User: The target is a ribonuclease domain-containing protein from Serratia: MPPKEMKELHKTVDNIKLNRPAYARDGIEFENSYRISPNSQRLDTGSGPYREWTVKTPGVGNRGTRRIVVDKATGKAYYSHDHYDSFIEIDLSGWK

The starting antibody Fv, numbered sequentially along each chain (H: and L:), is: VH: QVQLQESGPGLVKPSETLSLTCTVSGFSISDYHLHWVRQAPGKGLEWLGVIQNDIFIGYNTPFTSRLTISVDTSKNQFSLKLSSVTAADTAVYYCARATSDGFGHWGQGTLVTVSS VL: EIVLTQSPDFQSVTPKEKVTITCRASQSVDYELHWYQQKPDQSPKLLIKHISQLASGIPSRFSGSGSGTDFTLTINSLEAEDAATYYCQQVISDPTTFGQGTKLEIK

The predicted pose of the binder on its target:
């Protein structure tokens, strides 16, 4: 991940930890039934509720497509660069 | 069953404060983003502001000096106060609940008339 | 702030005809564009979410398409009950904004 994108990811992780929204929609319930395409990944349907947080895309003046989605039941967090089409699990703990 | 219901006086005098309450049921106000939206007669929808999970409040820029949104989580209610009203503030006022999928639940709306 | 401009403002339509309503954004809104239907004396109802996905309970005669800045709501075979005002909304940028509305009336 490029350094500027990693920096924005870290800012959003900090905002989540501090419960500090940067955008009006930060912390909003993420509807896990949303699918951008037929092959979109879905997070565990037996878990949740899920909350989404915006990761700023460098040089873009709006919210872009990048998000962290947090599972409030388990504390697990997931990063999507593609508007919820795919997710990778990330660790919110231990940031330097 | 998710429900939102606006209440408050239907008539407000110019220069006074418009005050409305949204009572919600079927969910906890602390779990959702809740919005105020208004619609002047014959006009479109205008977003006023949001309370984010009962913690943070955001206002549309033109209203930042006149608008106060507040919450009472024990009553599952959130409120709107708009000061120094004029005839231009005559509108139907809606409360609404939002998710990532948009504004899926709306109150029935309440007309507030500013009569001069 | 992102301005959404709908076209037309008003249209008188005949049942069973195809109706097309457009929404143009002043800058890209990516996937964050929704459509609402508002019948006379009723609250808005979520119609289409994220450009093209029907909200729960919405008939298949409604469809949405577009990308970037240009979006379209289509009613393939108009029913009398579709007489309403239609609004697009963007949520990609704060503050959220709505189009000015398109009113459909039945001839």
């Amino acid at each position: 991940m490029p350094p500027k994108e990693m920096k924005e990811l870290h800012k959003t992780v900090d905002n989540i930890k501090l419960n500090r929204p940067a955008y009006a929609r930060d912390g909003i319930e993420f509807e896990n039934s949303y699918r951008i395409s037929p092959n979109s990944q879905r997070l565990d349907t037996g878990s949740g509720p899920y909350r989404e947080w915006t990761v700023k895309t460098p040089g873009v003046g709006n919210r872009g497509t990048r998000r962290i989605v947090v599972d409030k039941a388990t504390g697990k967090a997931y990063y999507s660069h593609d508007h919820y089409d795919s997710f990778i699990e990330i660790d919110l703990s231990g940031w330097k | 069953q998710v429900q939102l219901q606006e209440s408050g006086p239907g008539l407000v005098k110019p220069s006074e404060t418009l005050s409305l309450t949204c009572t919600v049921s079927g969910f906890s106000i602390s779990d959702y983003h809740l919005h105020w939206v208004r619609q002047a007669p014959g006009k479109g929808l205008e977003w006023l502001g949001v309370i984010q999970n009962d913690i943070f409040i955001g206002y549309n820029t033109p209203f930042t000096s006149r608008l106060t949104i507040s919450v009472d989580t024990s009553k599952n209610q959130f409120s709107l106060k708009l000061s120094s009203v004029t005839a231009a503030d005559t509108a139907v006022y809606y409360c609404a609940r939002a998710t990532s999928d948009g504004f899926g639940h709306w109150g029935q709306g309440t007309l507030v008339t500013v009569s001069s | 702030e992102i301005v959404l401009t709908q076209s037309p403002d008003f249209q008188s339509v005949t049942p069973k005809e195809k109706v097309t309503i457009t929404c143009r954004a002043s800058q890209s809104v990516d996937y964050e564009l929704h459509w609402y239907q508002q019948k006379p004396d009723q609250s808005p109802k979520l119609l289409i979410k994220h450009i093209s996905q029907l909200a729960s309970g919405i008939p298949s005669r409604f469809s949405g398409s577009g990308s970037g800045t240009d979006f379209t709501l289509t009613i393939n075979s108009l029913e009398a009950e579709d007489a309403a005002t239609y609004y697009c909304q963007q949520v990609i940028s704060d503050p959220t904004t709505f189009g000015q509305g398109t009113k459909l009336e039945i001839k």

Expert: All structures and changes in binding discussed here are computed predictions, not laboratory measurements.

User: What does H:D101W + L:E32P do?

Expert: H:Asp101 rests against the target's like-charged Glu31, while L:Glu32 forms salt bridges with target Arg63 and Arg67 and a hydrogen bond with His83. The predicted effect is strongly negative. The tryptophan spreads over target Phe30, Glu31, Tyr34, Ile36 and Tyr84, but the proline only leans on His83. Losing the salt bridges may outweigh the added packing, though the two changes cannot be separated here.

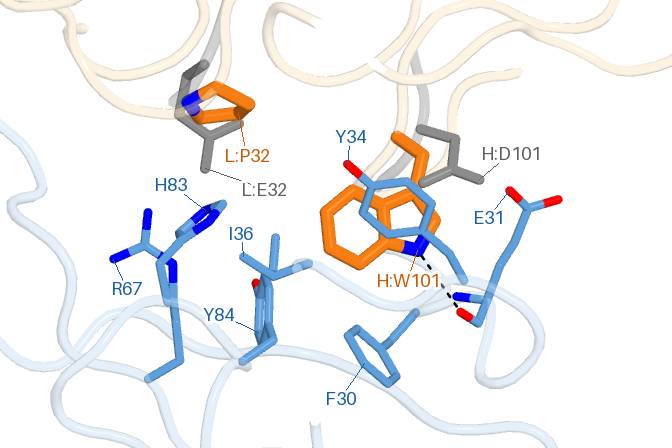
H:D101W + L:E32P, with old side chains gray, new ones orange, and target residues including Glu31, Tyr34 and Arg67 blue. Here and below, any dashes link polar atoms that lie close in one sampled model; some don't hold up in repeat predictions, and the text doesn't count them.

User: What about H:Q52R + H:D54G + L:T96V?

Expert: H:Gln52 touches target Pro21 and hydrogen-bonds to the backbone of Tyr23 and Ala24; H:Asp54 and L:Thr96 have no consistent target contact. This design comes out far behind the start in the prediction. No reliable binding arrangement emerges, so contacts cannot show which change is responsible.

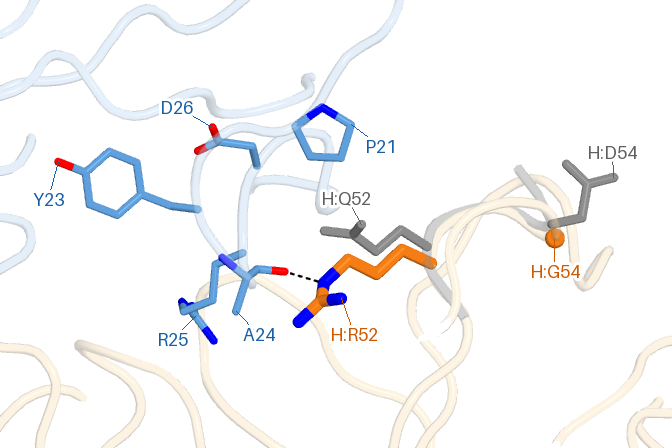
H:Q52R + H:D54G, with target Pro21, Tyr23 and Ala24.

User: And L:E32N on its own?

Expert: This replaces the glutamate that pairs with target Arg63 and Arg67, and it is predicted to be harmful. Asparagine only grazes those arginines, Gly64 and His83. A short, neutral amide cannot form salt bridges, which probably makes it a poor match for this positive patch.

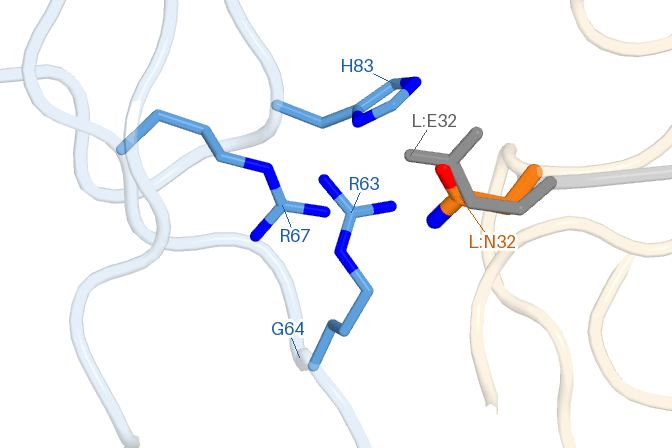
L:E32N, with target Arg63, Gly64, Arg67 and His83.

User: How does H:H33A + H:F56Y + L:I92E fare?

Expert: H:His33 lies against target Arg25, Gly27 and Ile28 and hydrogen-bonds to the backbone of Asp26 and Ile28. H:Phe56 covers target Asn19 to Pro21, and L:Ile92 covers Asn62 to Gly64. The calculation strongly disfavors the combination. Alanine scarcely reaches the target, tyrosine shifts toward Tyr23 and Ala24, and glutamate bonds to the backbone of Arg63 and Gly64. Losing the histidine's contacts is a plausible cost, but the other changes may contribute.

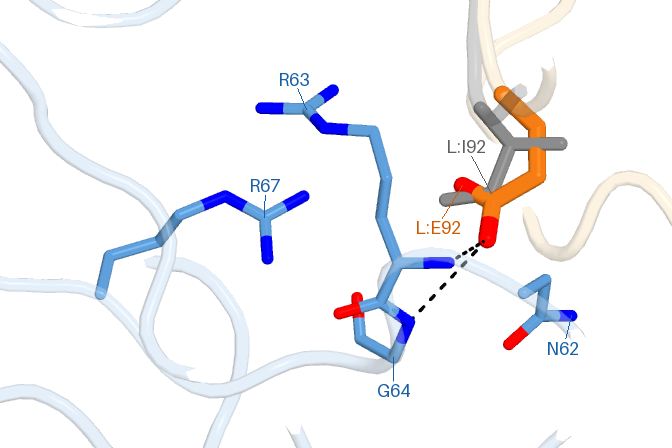
L:I92E, with target Asn62, Arg63 and Gly64.

User: What happens with H:H33Y alone?

Expert: The histidine fits along the target's Arg25 to Ile28 stretch, and replacing it is expected to reduce affinity greatly. The prediction no longer places the antibody with confidence. Perhaps the larger ring cannot reproduce histidine's close fit and hydrogen bonds, though there are no dependable contacts to confirm that.

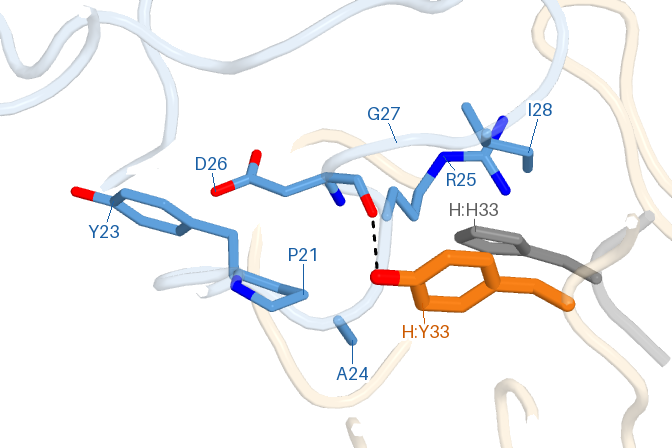
H:H33Y, with target Arg25, Asp26, Gly27 and Ile28.

User: What about L:Q53T?

Expert: L:Gln53 rests on target Tyr34 and hydrogen-bonds to the backbone of Arg35. The predicted effect is negative. Threonine merely brushes Tyr34 and loses that bond, probably because it is too short. Elsewhere, the salt bridge from H:Asp31 to target Arg51 also disappears.

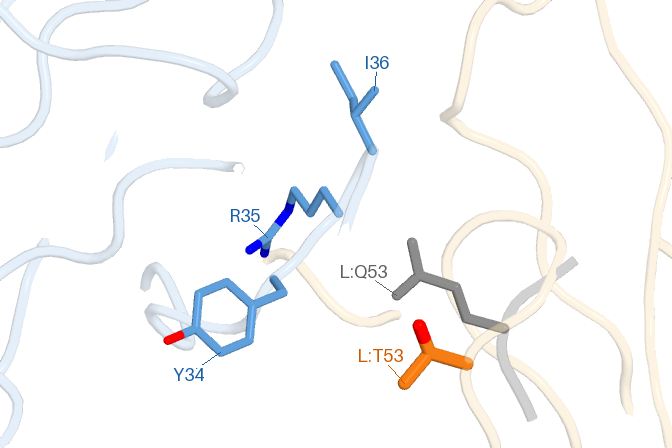
L:Q53T, with target Tyr34, Arg35 and Ile36.

User: How about L:V91D + L:I92E?

Expert: L:Val91 touches target Arg25, L:Ile92 lies along Asn62 to Gly64, and both bond to Arg63 through their backbones. The pair comes out behind in the prediction. Aspartate gains a salt bridge with Arg25, and glutamate gains hydrogen bonds to the target backbone while giving up packing on Gly64. The contacts do not readily explain the result; stripping water from two adjacent acids may cost more than the new bonds repay.

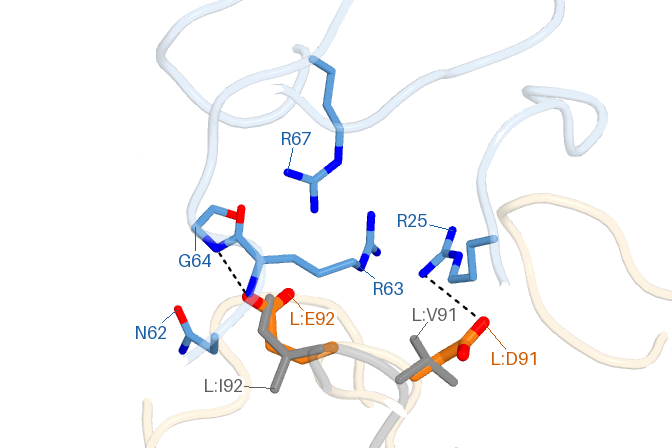
L:V91D + L:I92E, with target Arg25, Asn62, Arg63 and Gly64.

User: What does L:Y31F + L:E32Q do?

Expert: L:Tyr31 sits against target Ile36 and His83, next to the salt bridges of L:Glu32. This design is disfavored by the calculation, so the start remains the best design so far. Phenylalanine keeps only the Ile36 contact. Glutamine hydrogen-bonds to target Gly64, Arg67 and His83, but neutral bonds may be an inadequate substitute for charge pairing.

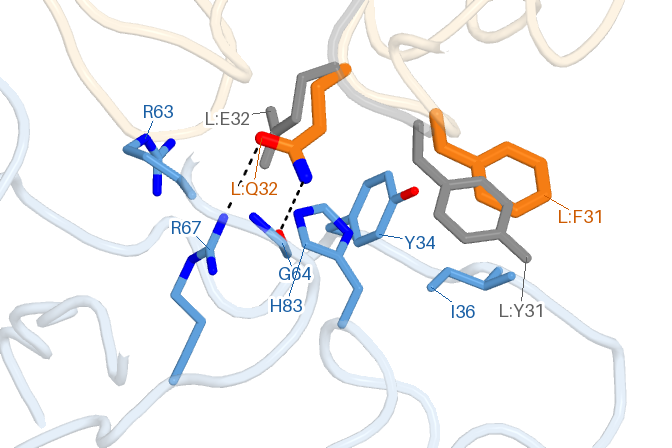
L:Y31F + L:E32Q, with target Ile36, Arg63, Arg67 and His83.

User: And H:Q52R + L:D30Y?

Expert: H:Gln52 bonds to the backbone of target Tyr23 and Ala24, while L:Asp30 only skims Asn62, Gly64 and Thr65. The pair is expected to enhance affinity, and both changes carry forward in the best design so far. Tyrosine settles on target Gly64 and Thr65, and arginine bonds to the backbone of Gly27, despite lying near the like-charged Arg51. Either new contact could account for the gain. H:Q52R also belongs to an earlier design that falls far behind, so its companions appear to matter.

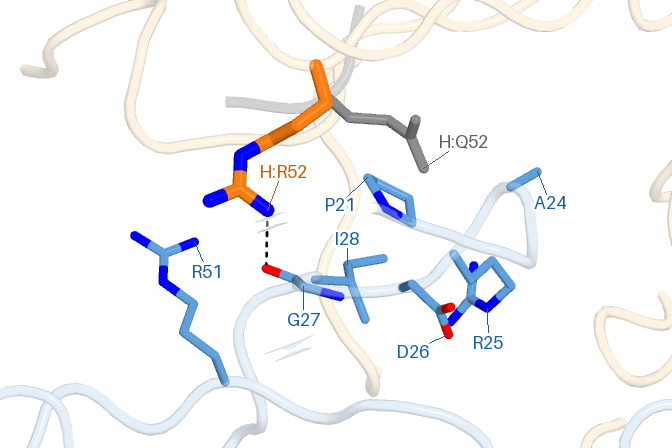
H:Q52R, with target Ala24, Gly27 and Arg51.

User: On that background, what about H:Y32F + L:E32H + L:K49A?

Expert: H:Tyr32 touches and hydrogen-bonds to target Glu29, L:Glu32 pairs with Arg63 and Arg67, and the framework residue L:Lys49 just grazes Ser33. The set is predicted to be very harmful. Phenylalanine keeps the packing without the hydrogen bond, and alanine makes no lasting contact. Histidine bonds to target Arg67 and His83 but forms no salt bridges, a likely part of the cost given the result for L:E32N.

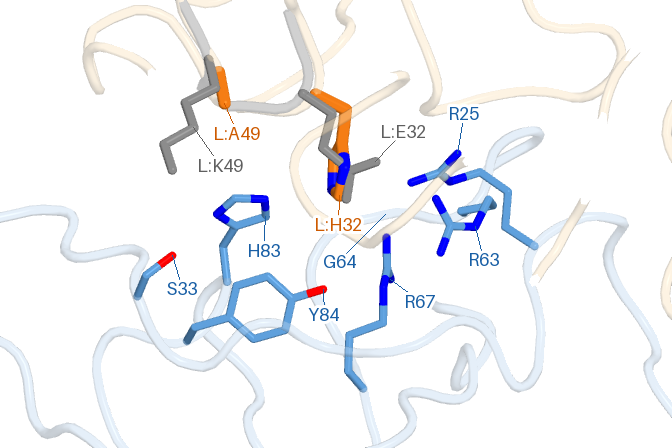
L:E32H + L:K49A, with target Ser33, Arg63, Arg67 and His83.

User: How does H:T99S + L:E32W compare?

Expert: H:Thr99 contacts target Arg25, Glu29 and Glu31, and L:Glu32 holds Arg63 and Arg67. In the prediction, this comes out far behind the best design so far. Serine preserves the threonine's contacts, while tryptophan lies across target Gly64, Thr65, Arg67, His83 and Tyr84. Broad packing apparently does not replace the salt bridges, although the bond from H:Tyr32 to target Glu29 is lost too.

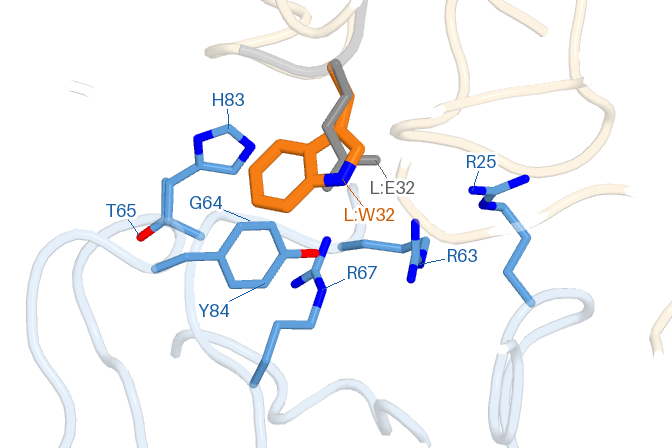
L:E32W, with target Arg63, Arg67, His83 and Tyr84.

User: What about L:Y30D + L:E32D + L:Q53N?

Expert: L:Tyr30 covers target Gly64 and Thr65, L:Glu32 engages Arg63, Arg67 and His83, and L:Gln53 bonds to the backbone of Arg35. Together the changes are predicted to be harmless, but bring no clear gain and are not kept. L:Asp30 touches target Thr65, and L:Asn53 rests on Tyr34. L:Asp32 retains both salt bridges and the His83 bond, suggesting that charge matters more than length there.

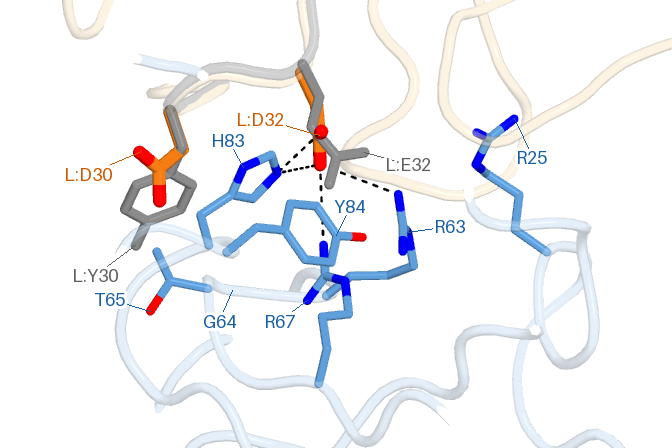
L:Y30D + L:E32D, with target Arg63, Thr65, Arg67 and His83.

User: What does L:V91T do?

Expert: The valine lies against target Arg25, with its backbone bonded to Arg63. The predicted effect is positive, and the change joins the best design so far. Threonine makes the same contacts, so they do not explain the gain. A similarly sized but more polar group may suit the neighboring arginines. Nearby, L:Ser28 regains a backbone hydrogen bond to target Asn62, while L:Glu32 now sits near the target's like-charged Glu52.

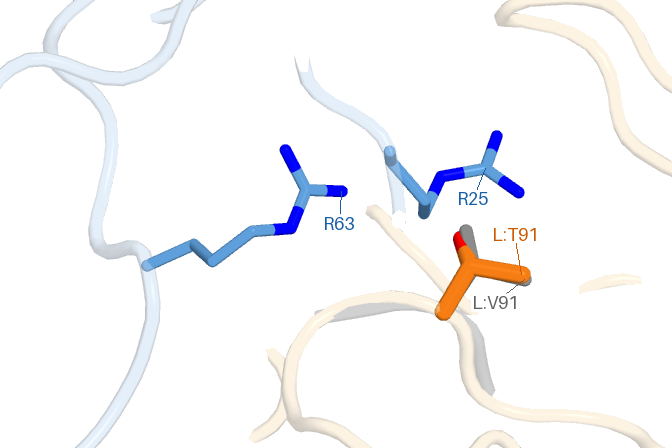
L:V91T, with target Arg25 and Arg63.

User: And H:D31S + H:H33Y + L:I92V?

Expert: H:Asp31 engages target Arg51, H:His33 now bonds to the backbone of Ala24 and Asp26, and L:Ile92 spans Asn62 to Gly64. This design is heavily disfavored by the calculation. Serine keeps a backbone bond to Arg51 but cannot pair with its charge, tyrosine loses the Ala24 bond and the Gly27 contact, and valine no longer reaches Gly64. Since H:H33Y alone is also strongly disfavored, it is the leading suspect.

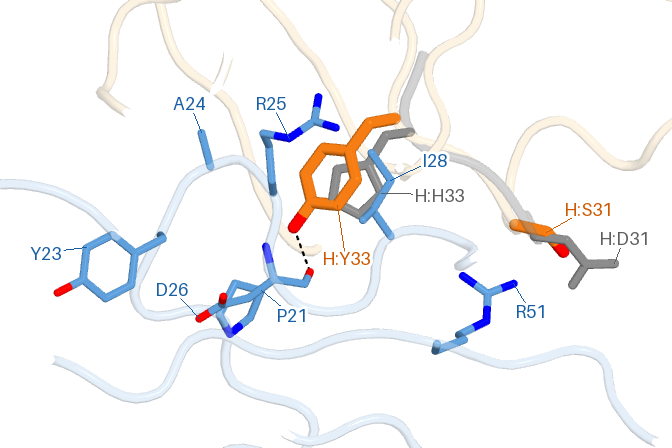
H:D31S + H:H33Y, with target Ala24, Asp26, Ile28 and Arg51.

User: How does L:T91E fare?

Expert: The threonine touches target Arg25 and bonds through its backbone to Arg63. The design comes out about level in the prediction, so threonine stays. Glutamate keeps both contacts and adds a salt bridge to Arg25, whose benefit may be offset by the cost of partly burying a charge.

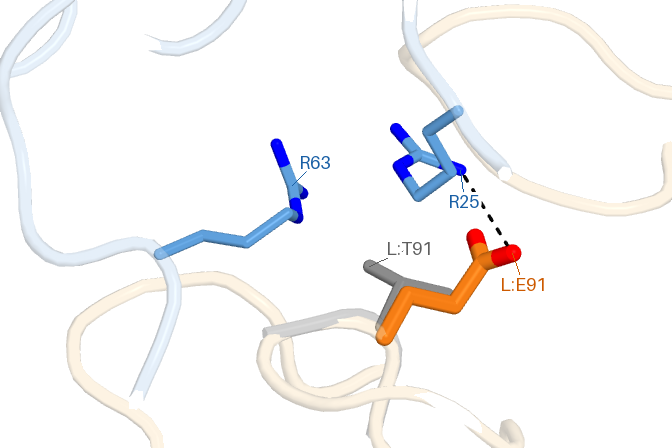
L:T91E, with target Arg25 and Arg63.

User: What about H:I29V + L:Y31W + L:S93Q?

Expert: H:Ile29 has no stable target contact, L:Tyr31 rests on target Ile36 and His83, and L:Ser93 hardly reaches Asn62. The combination is predicted to be helpful, and all three changes enter the best design so far. Tryptophan keeps the tyrosine's contacts and extends to Thr65, glutamine lies against Asn62, and valine stays off the target. The two larger side chains probably fill out the interface, though no single change can take the credit.

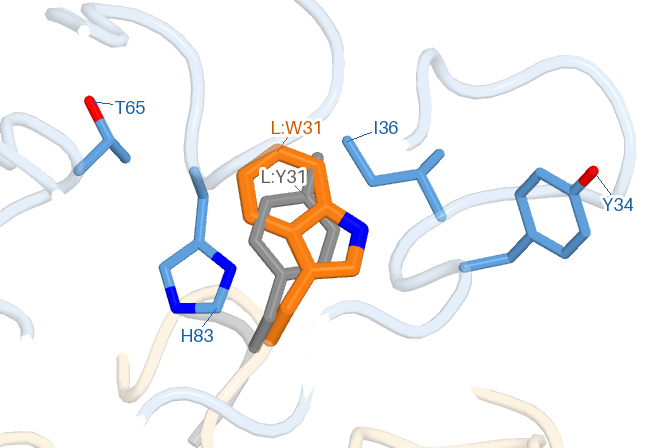
L:Y31W, with target Ile36, Thr65 and His83.

User: What happens with L:Y30K?

Expert: The tyrosine covers target Gly64 and Thr65. This change is expected to reduce affinity and is not kept. Lysine touches only Thr65, and L:Ser28 loses its bond to target Asn62. A flexible chain probably covers this loop less well than a ring, and a positive charge may be unwelcome near the target's arginines.

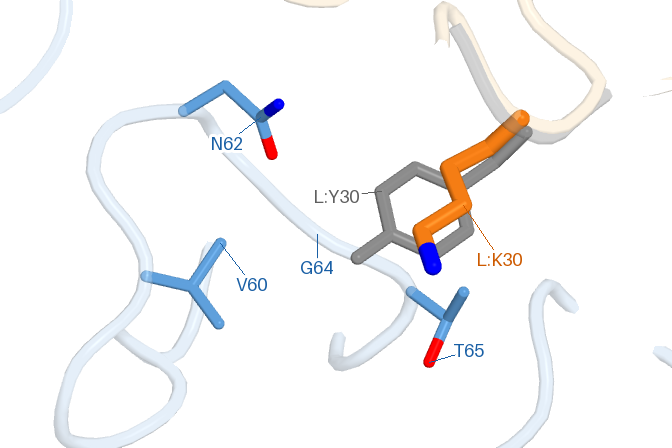
L:Y30K, with target Asn62, Gly64 and Thr65.

User: Which design is best overall?

Expert: The one carrying H:I29V + H:Q52R + L:D30Y + L:Y31W + L:V91T + L:S93Q. It comes out far ahead of the start in the prediction, with a confidently modelled interface.

Its sequence is: VH: QVQLQESGPGLVKPSETLSLTCTVSGFSVSDYHLHWVRQAPGKGLEWLGVIRNDIFIGYNTPFTSRLTISVDTSKNQFSLKLSSVTAADTAVYYCARATSDGFGHWGQGTLVTVSS VL: EIVLTQSPDFQSVTPKEKVTITCRASQSVYWELHWYQQKPDQSPKLLIKHISQLASGIPSRFSGSGSGTDFTLTINSLEAEDAATYYCQQTIQDPTTFGQGTKLEIK

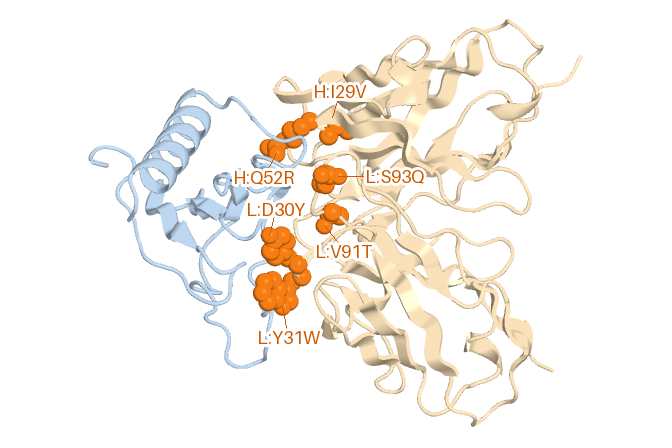
The whole final complex, with the target pale blue, the binder pale orange, and side chains that differ from the start as orange spheres.

User: What does this target want from a binder?

Expert: The predictions most clearly favor an acid at L:32, facing target Arg63 and Arg67, and histidine at H:33, fitted against the target's Ala24 to Ile28 stretch. Aspartate appears able to stand in for L:Glu32. H:Tyr32 and H:Thr99 to H:Asp101 also carry the modelled interface around target Glu29 to Glu31, though none is changed in isolation.

At L:91, beside target Arg25, threonine is favored over valine, and glutamate does about as well as threonine. Aromatic rings at L:30 and L:31, covering target Gly64, Thr65, Ile36 and His83, are favored within combinations, as are H:Arg52 and L:Gln93.

The predictions argue against removing the charge at L:32, replacing H:His33, placing lysine at L:30 or threonine at L:53, and putting acids at both L:91 and L:92. They favor adding contact around the existing salt bridges and backbone hydrogen bonds while leaving the anchors at L:32 and H:33 in place.